The target was protein-N(pi)-phosphohistidine--D-fructose phosphotransferase.

Target sequence: MTTRAGRDEIQPFSSERNLHIVAVTACATGVAHTYMAAEQLEKLAKQYHFAIKIETQGVLGLKNPITDKDIFESELAIIASDITIDNPSRFDGCRILNVCINSLLLKPAEVIAAMRKSLNLPRGNVIDL

Starting nanobody (VHH), numbered sequentially along the chain: QVQLVESGGGLVQAGGSLRLSCAASGRTDDVFAYGWFRQAPGKERESVAAITVYDGSTHYADSVKGRFTISRDNSKNTVYLQMNSLKPEDTAVYYCAANELFSVKDSDEYDYWGQGTQVTVSS

The predicted pose of the binder on its target:
């Protein structure tokens, strides 16, 4: 009998540690673009194993707002926007990655590469993709 | 493509110490975390220690806390496992692994593996 205790007794590290990211998507005229950007970020989070909370800003209003606690617990903020987002000063001092929505949708691998670059720089760095 | 080469294994008496090294080469800029894993004969591979590259944070299995220390030399792309107060139950093949995903998880998610180095602790 293959021992079932081996599977149950093998302990990984006490908990998984995923990188925590916050993001804002915003578009001036298109609800669809804002949601497509959010969906792309969620897809990347699943593919590359990071945790993400995404605020959307669009014609239907602000949804899923990023709080000060969310920012404190995160390592990087992704601003996927074609416009100036609401209250951008809340991200002062964070690692910030600015990307237009079209680039996020068409070139997601470049976003991942920029995330790696940003993480290897100190907090307060800003990368404009 | 990351290549990993372990060294430093050997035979040591219980209570002794050994330092394992893992030299990383290739596309190491993409590595999020390095880990040490071990497998004893007839047992499943288990996590030992991990270190995240961007902030240097370390993670340990409970069975080795306080005895083993993972560290990394940024300038040489080399990861170390300092093993102190060794016990016969630490006898295993030790593997270095590297992960490009943004998580520290058990062995199923590590992308690159070394060939292993044997550690034998005699009583």
């Amino acid at each position: 009998m293959t021992t079932r205790a081996g599977r149950d007794e093998i302990q990984p590290f006490s908990s998984e540690r995923n990188l925590h990211i916050v993001a804002v998507t915003a578009c001036a005229t298109g609800v669809a673009h804002t949601y497509m950007a959010a969906e792309q970020l969620e897809k990347l989070a699943k593919q590359y194993h990071f945790a993400i909370k995404i605020e959307t800003q669009g014609v239907l209003g602000l949804k899923n707002p990023i709080t000060d606690k969310d920012i404190f617990e995160s390592e990087l903020a992704i601003i996927a926007s074609d416009i100036t987002i609401d209250n951008p000063s809340r991200f002062d001092g964070c690692r910030i990655l600015n990307v237009c929505i079209n680039s996020l949708l068409l070139k997601p691998a470049e976003v991942i590469a920029a995330m790696r670059k940003s993480l290897n720089l100190p907090r307060g760095n800003v990368i404009d993709l | 493509q990351v290549q990993l080469v372990e060294s430093g294994g050997g035979l040591v008496q219980a209570g002794g110490s050994l330092r394992l090294s893992c030299a990383a080469s290739g596309r190491t800029d993409d590595v999020f975390a390095y880990g040490w894993f071990r497998q004893a004969p007839g047992k499943e591979r288990e996590s030992v220690a991990a270190i995240t590259v961007y902030d240097g944070s370390t993670h340990y299995a409970d069975s080795v806390k306080g005895r083993f220390t993972i560290s990394r030399d940024n300038s040489k792309n080399t990861v170390y496992l300092q093993m102190n107060s060794l016990k016969p139950e630490d006898t295993a093949v030790y593997y270095c692994a590297a992960n490009e995903l943004f998580s520290v998880k058990d062995s199923d998610e590590y992308d690159y593996w070394g060939q292993g180095t044997q550690v034998t602790v005699s009583s």

All structures and binding outcomes described here were computed, not measured.

## Variant 1: S57I

The S57I variant was predicted to engage the target far less strongly than the starting design did. Binder S57, in CDR2, had made no consistent target contact, yet isoleucine there left the complex without a reliable model. The contacts did not explain the loss.

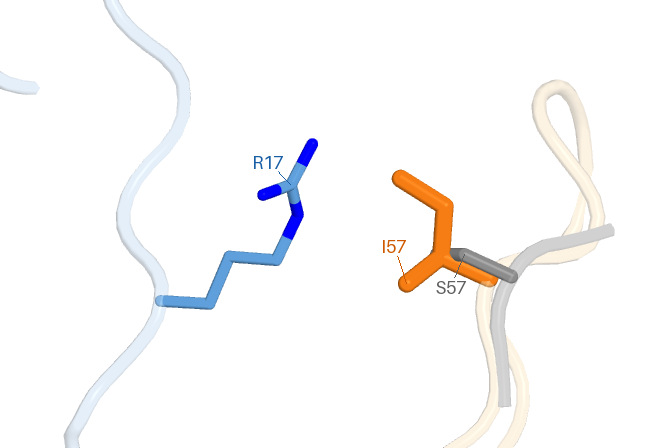
S57I overlaid on the earlier complex near target R17, with the old side chain gray, the new one orange and target residues blue. The close-ups each come from a single predicted structure, whose polar contacts are dashed; the text counts only contacts that most of the models share.

## Variant 2: H59I+F102L

H59I+F102L greatly destabilized the modelled complex. Binder H59 in CDR2 had rested against target F13 and R17. Binder F102 in CDR3 had sat among target L19, Y48, F50, I112, M115, R116 and L119, forming backbone hydrogen bonds with L19 and Y48. The variant could not be placed reliably. Leucine may underfill this largely hydrophobic pocket, although neither change was tested alone.

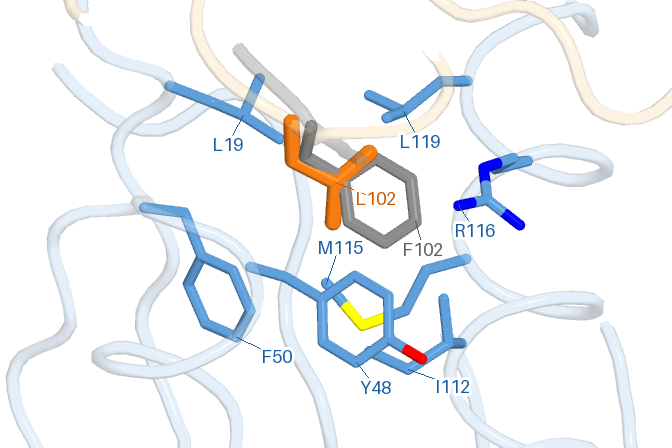
F102L with target L19, Y48, F50, I112, M115, R116 and L119.

## Variant 3: L101A+K105D

With L101A+K105D, predicted binding was severely compromised. In CDR3, L101 had contacted target Y48 and H49, while K105 had formed a salt bridge with target E16 and a hydrogen bond with H49. No dependable binding mode emerged. Alanine removes nonpolar surface and aspartate reverses the charge near E16, so either could have contributed.

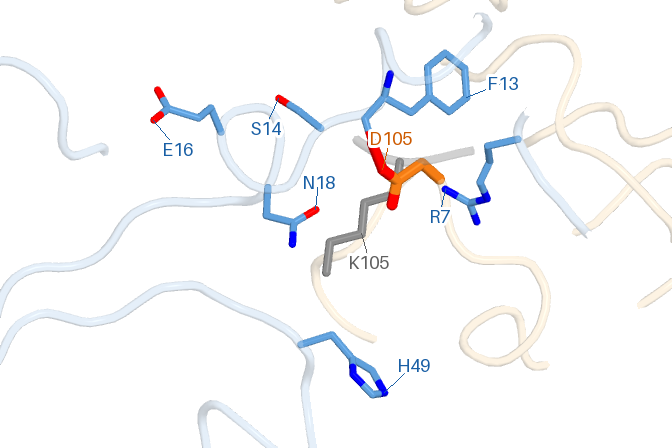
K105D with target R7, F13, S14, E16, N18 and H49.

## Variant 4: S103L

The complex bearing S103L was computed to be far looser than the starting one. Binder S103 in CDR3 had lain against target N18, between two binder residues that hydrogen-bonded to the target backbone. The new arrangement was uncertain, but leucine may be too bulky for this closely held stretch.

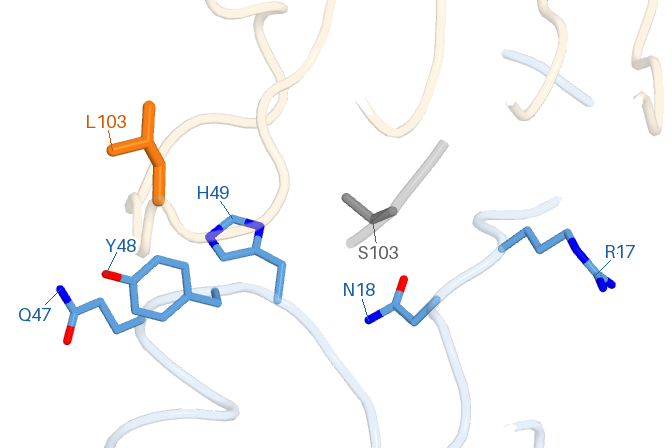
S103L overlaid on the earlier complex, with target R17, N18, Q47, Y48 and H49.

## Variant 5: F32Y+Y54R

The F32Y+Y54R variant was predicted to bind much more weakly than the starting design. Binder F32 in CDR1 had touched target L19, and Y54 in CDR2 had touched target L19, E75 and L119. The model gave no trustworthy placement. Both changes added polarity beside target leucines, a possible cost that any attraction between arginine and E75 did not offset.

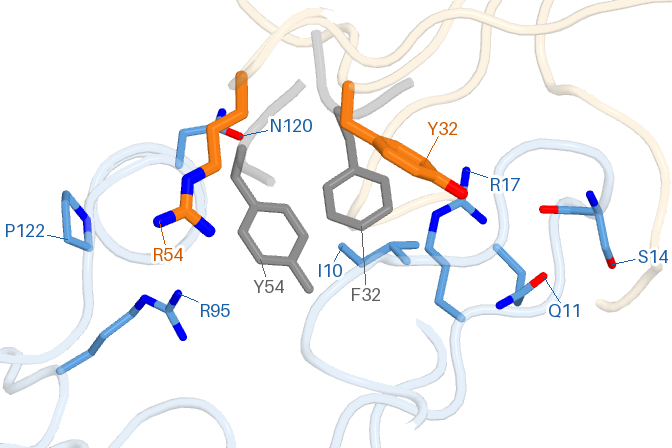
F32Y+Y54R with target residues including S14, R17, R95 and N120.

## Variant 6: Y54F+N99T

Y54F+N99T stabilized the modelled complex, and both changes were carried forward. Binder F54 kept the contacts with target L19, E75 and L119, so these did not require the tyrosine hydroxyl. Position 99 in CDR3 had no persistent target contact before or after, and binder K105 lost its hydrogen bond to target H49. No new contact explained the gain, and neither change could be credited alone.

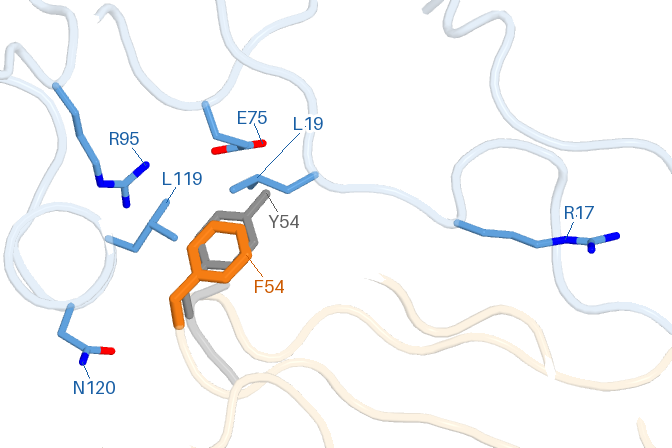
Y54F with target R17, L19, E75, R95, L119 and N120.

## Variant 7: L101W

L101W sharply impaired predicted binding relative to the best design so far. The binder's leucine had lain against target Y48 and H49, and with tryptophan no credible interface was found. The large, rigid indole may not fit there without displacing the neighbouring binder F102.

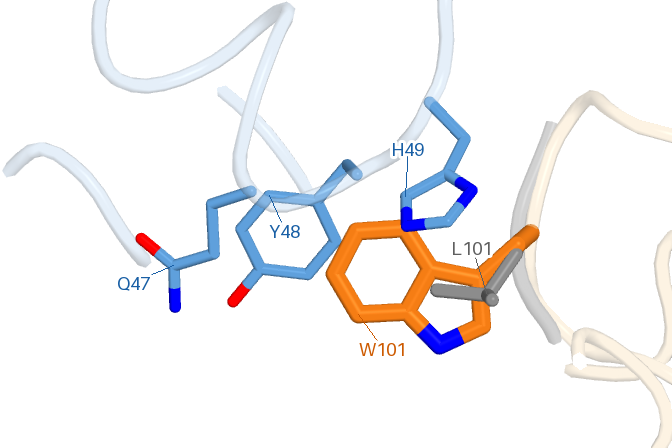
L101W overlaid on the earlier complex, with target Q47, Y48 and H49.

## Variant 8: K105Q+E109M

The complex bearing K105Q+E109M was predicted to be far looser than that of the best design so far. Binder K105 had by now only grazed target F13 and N18, whereas E109, also in CDR3, had leaned on target H49 and hydrogen-bonded to it. The variant's placement was unresolved. Losing that carboxylate was a plausible cause, but its effect could not be separated from losing the lysine.

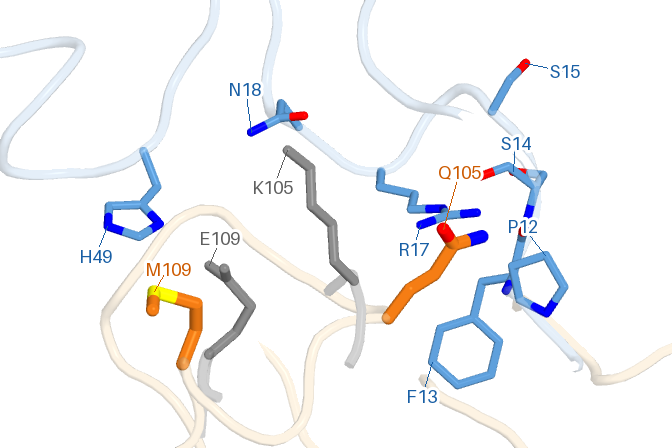
K105Q+E109M overlaid on the earlier complex, with target residues including F13, N18 and H49.

## Variant 9: V104L+K105V

The V104L+K105V variant engaged the target far less strongly in the model than the best design so far did. Binder V104 in CDR3 had contacted target F13 and R17 and shared a backbone hydrogen bond with R17, while K105 had made only glancing contacts. The binder shifted, neither new residue held a lasting contact, and binder A50 parted from target F13. The pair probably disturbed the loop's backbone pairing with the target.

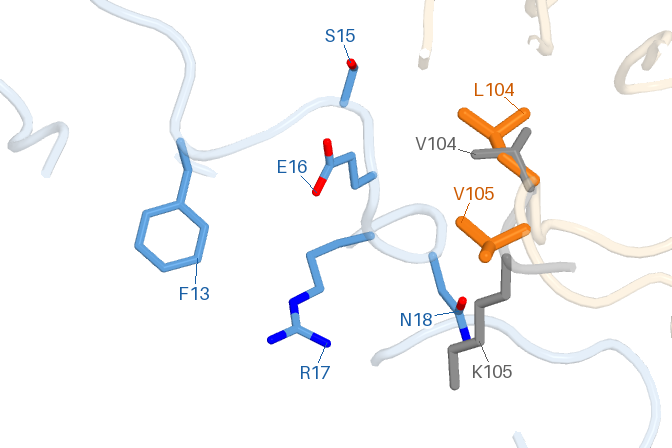
V104L+K105V with target F13, S15, E16, R17 and N18.

## Variant 10: E109D

E109D stabilized the predicted complex and was kept alongside Y54F+N99T. Aspartate preserved the hydrogen bond to target H49 but gave up glutamate's additional packing there, and binder A50 lost contact with target F13. The shorter, less flexible side chain may make the same bond at a lower cost in ordering.

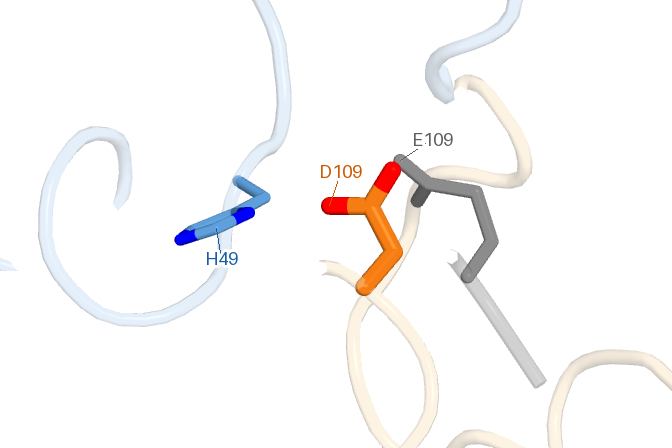
E109D with target H49.

## Variant 11: F32I

With F32I, computed binding fell far below that of the best design so far. The binder's phenylalanine had rested on target L19, and the variant had no well-defined position on the target. Isoleucine is also hydrophobic, which suggested that the ring's reach or flat shape mattered.

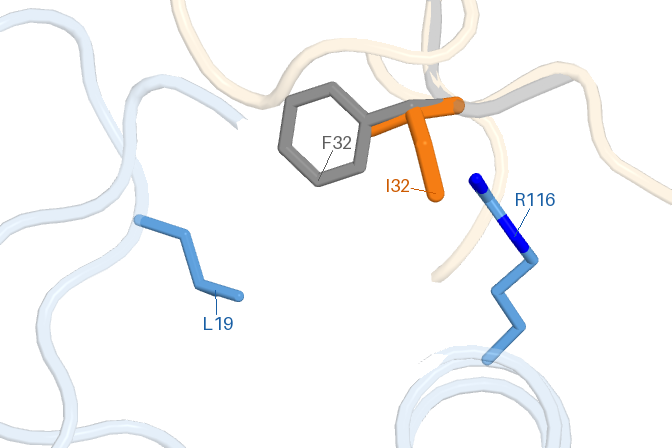
F32I overlaid on the earlier complex, with target L19 and R116.

## Variant 12: D109L

The complex bearing D109L was modelled as looser than that of the best design so far. Leucine still touched target H49 but could not hydrogen-bond to it. The binder also shifted, and its S103 lost contact with target N18. Since leucine and aspartate branch alike, the polar interaction appeared to be what this position contributed.

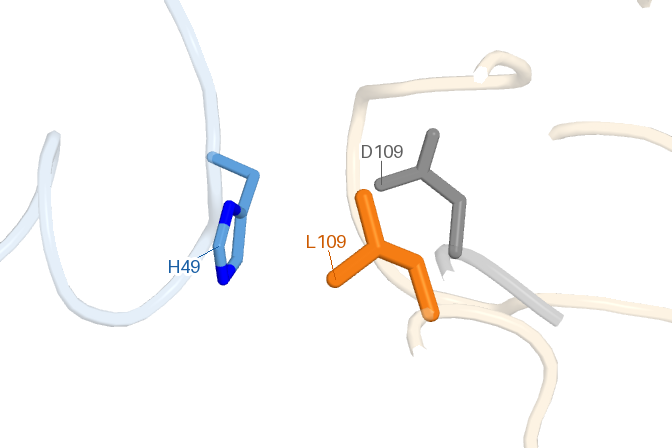
D109L with target H49.

## Variant 13: D55S+F102H

The D55S+F102H variant was predicted to bind far more weakly than the best design so far. Binder D55 in CDR2 had sat near the similarly charged target E75, and F102 had filled the hydrophobic pocket. No reliable complex was obtained. Any relief of repulsion by serine may have been outweighed by placing polar histidine in the pocket, though the changes were not separated.

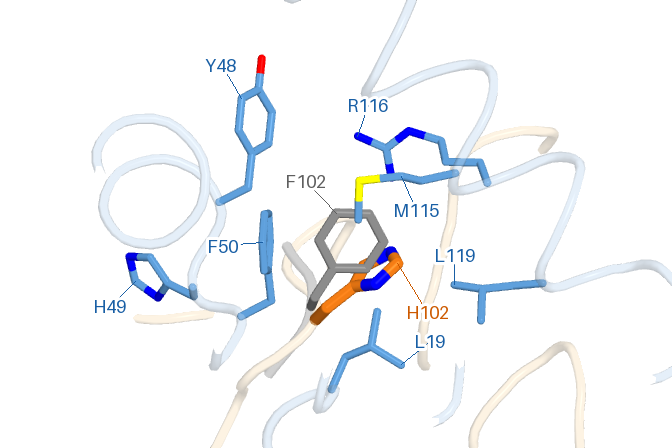
F102H overlaid on the earlier complex, with target residues including L19, Y48, F50, M115 and L119.

## Variant 14: A33G

A33G stabilized the computed complex and was carried forward with Y54F+N99T+E109D. Neither alanine nor glycine at this CDR1 position consistently touched the target. The binder shifted, and its H59 lost contact with target F13. The contacts did not explain the gain, although glycine might let the loop beside binder F32 settle more favorably.

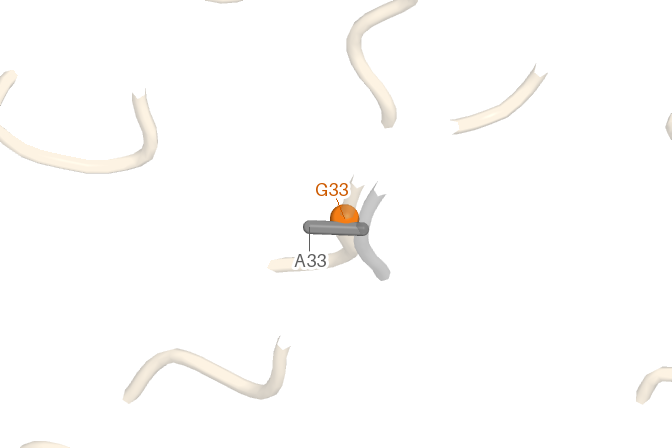
A33G, with no target residue close enough to be drawn.

## Variant 15: F54Y

F54Y left predicted binding essentially untouched, and F54 was retained. Both rings contacted target E75 and L119, so the hydroxyl seemed to matter little. This hinted that N99T contributed to the earlier gain from Y54F+N99T, although the binder had since changed elsewhere.

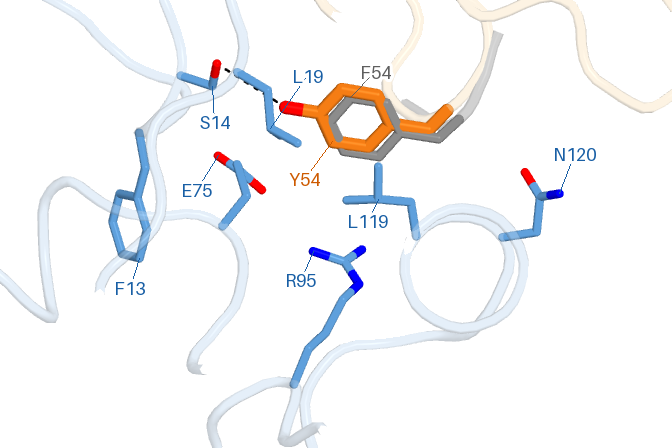
F54Y with target residues including L19, E75, R95 and L119.

## Variant 16: F102E+V104D

The complex bearing F102E+V104D was predicted to be far looser than that of the best design so far. Binder F102 had occupied the pocket, and together with V104 had bonded to the backbone of target R17, L19 and Y48. The variant could not be positioned with any certainty. Burying a carboxylate in place of either nonpolar side chain would probably carry a heavy desolvation cost.

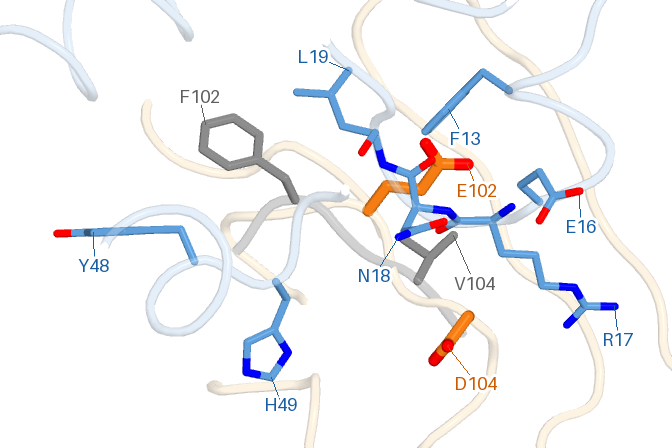
F102E+V104D overlaid on the earlier complex, with target residues including R17, L19 and Y48.

## Variant 17: F32P

The F32P variant was computed to engage the target far less strongly than the best design so far did. Proline removed the aromatic ring that had met target L19, and no convincing interface remained. Its constrained backbone may also have distorted CDR1.

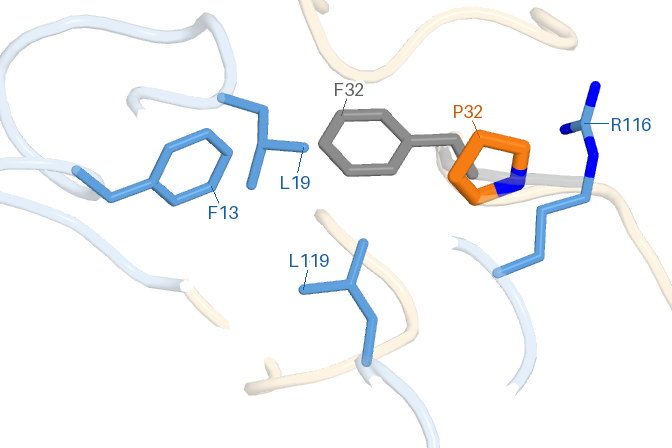
F32P overlaid on the earlier complex, with target F13, L19, R116 and L119.

## Variant 18: F32V

F32V greatly destabilized the modelled complex relative to the best design so far. With the ring against target L19 gone, the binding mode was again undetermined. Valine, isoleucine and proline all fared poorly, suggesting that smaller aliphatic side chains could not replace phenylalanine here.

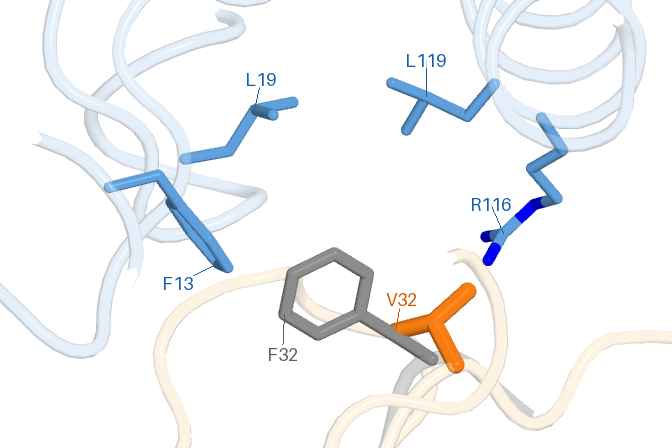
F32V overlaid on the earlier complex, with target F13, L19, R116 and L119.

## Final design and target preferences

The best design overall carried A33G+Y54F+N99T+E109D. It was predicted to bind far better than the starting design, with a confidently modelled interface.

Final sequence: QVQLVESGGGLVQAGGSLRLSCAASGRTDDVFGYGWFRQAPGKERESVAAITVFDGSTHYADSVKGRFTISRDNSKNTVYLQMNSLKPEDTAVYYCAATELFSVKDSDDYDYWGQGTQVTVSS

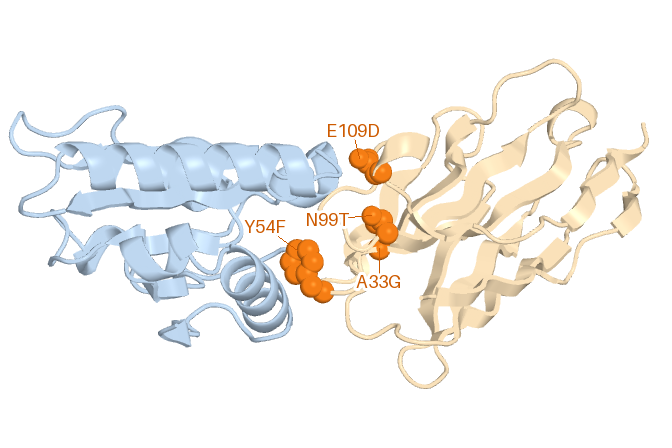
The final complex, with the target pale blue, the binder pale orange and side chains that differ from the start as orange spheres.

The predictions favored an interface built around CDR3, with binder F102 in the pocket lined by target L19, Y48, F50, I112, M115, R116 and L119, and backbone hydrogen bonds to target R17, L19 and Y48. Around this anchor, they favored leucine at binder position 101, a small serine at 103, valine at 104 and a short carboxylate at 109 facing target H49. In the other loops, they favored phenylalanine at 32 against target L19 and either phenylalanine or tyrosine at 54 against target E75 and L119. Binder G33, and possibly T99, appeared to help indirectly.

The predictions disfavored added bulk at binder positions 101 and 103, and aliphatic replacements at 32, 57 and 109. Every variant that altered F102 or V104 also fared far worse, though always with a second change. The predicted gains came from small, conservative changes that left the central CDR3 residues intact.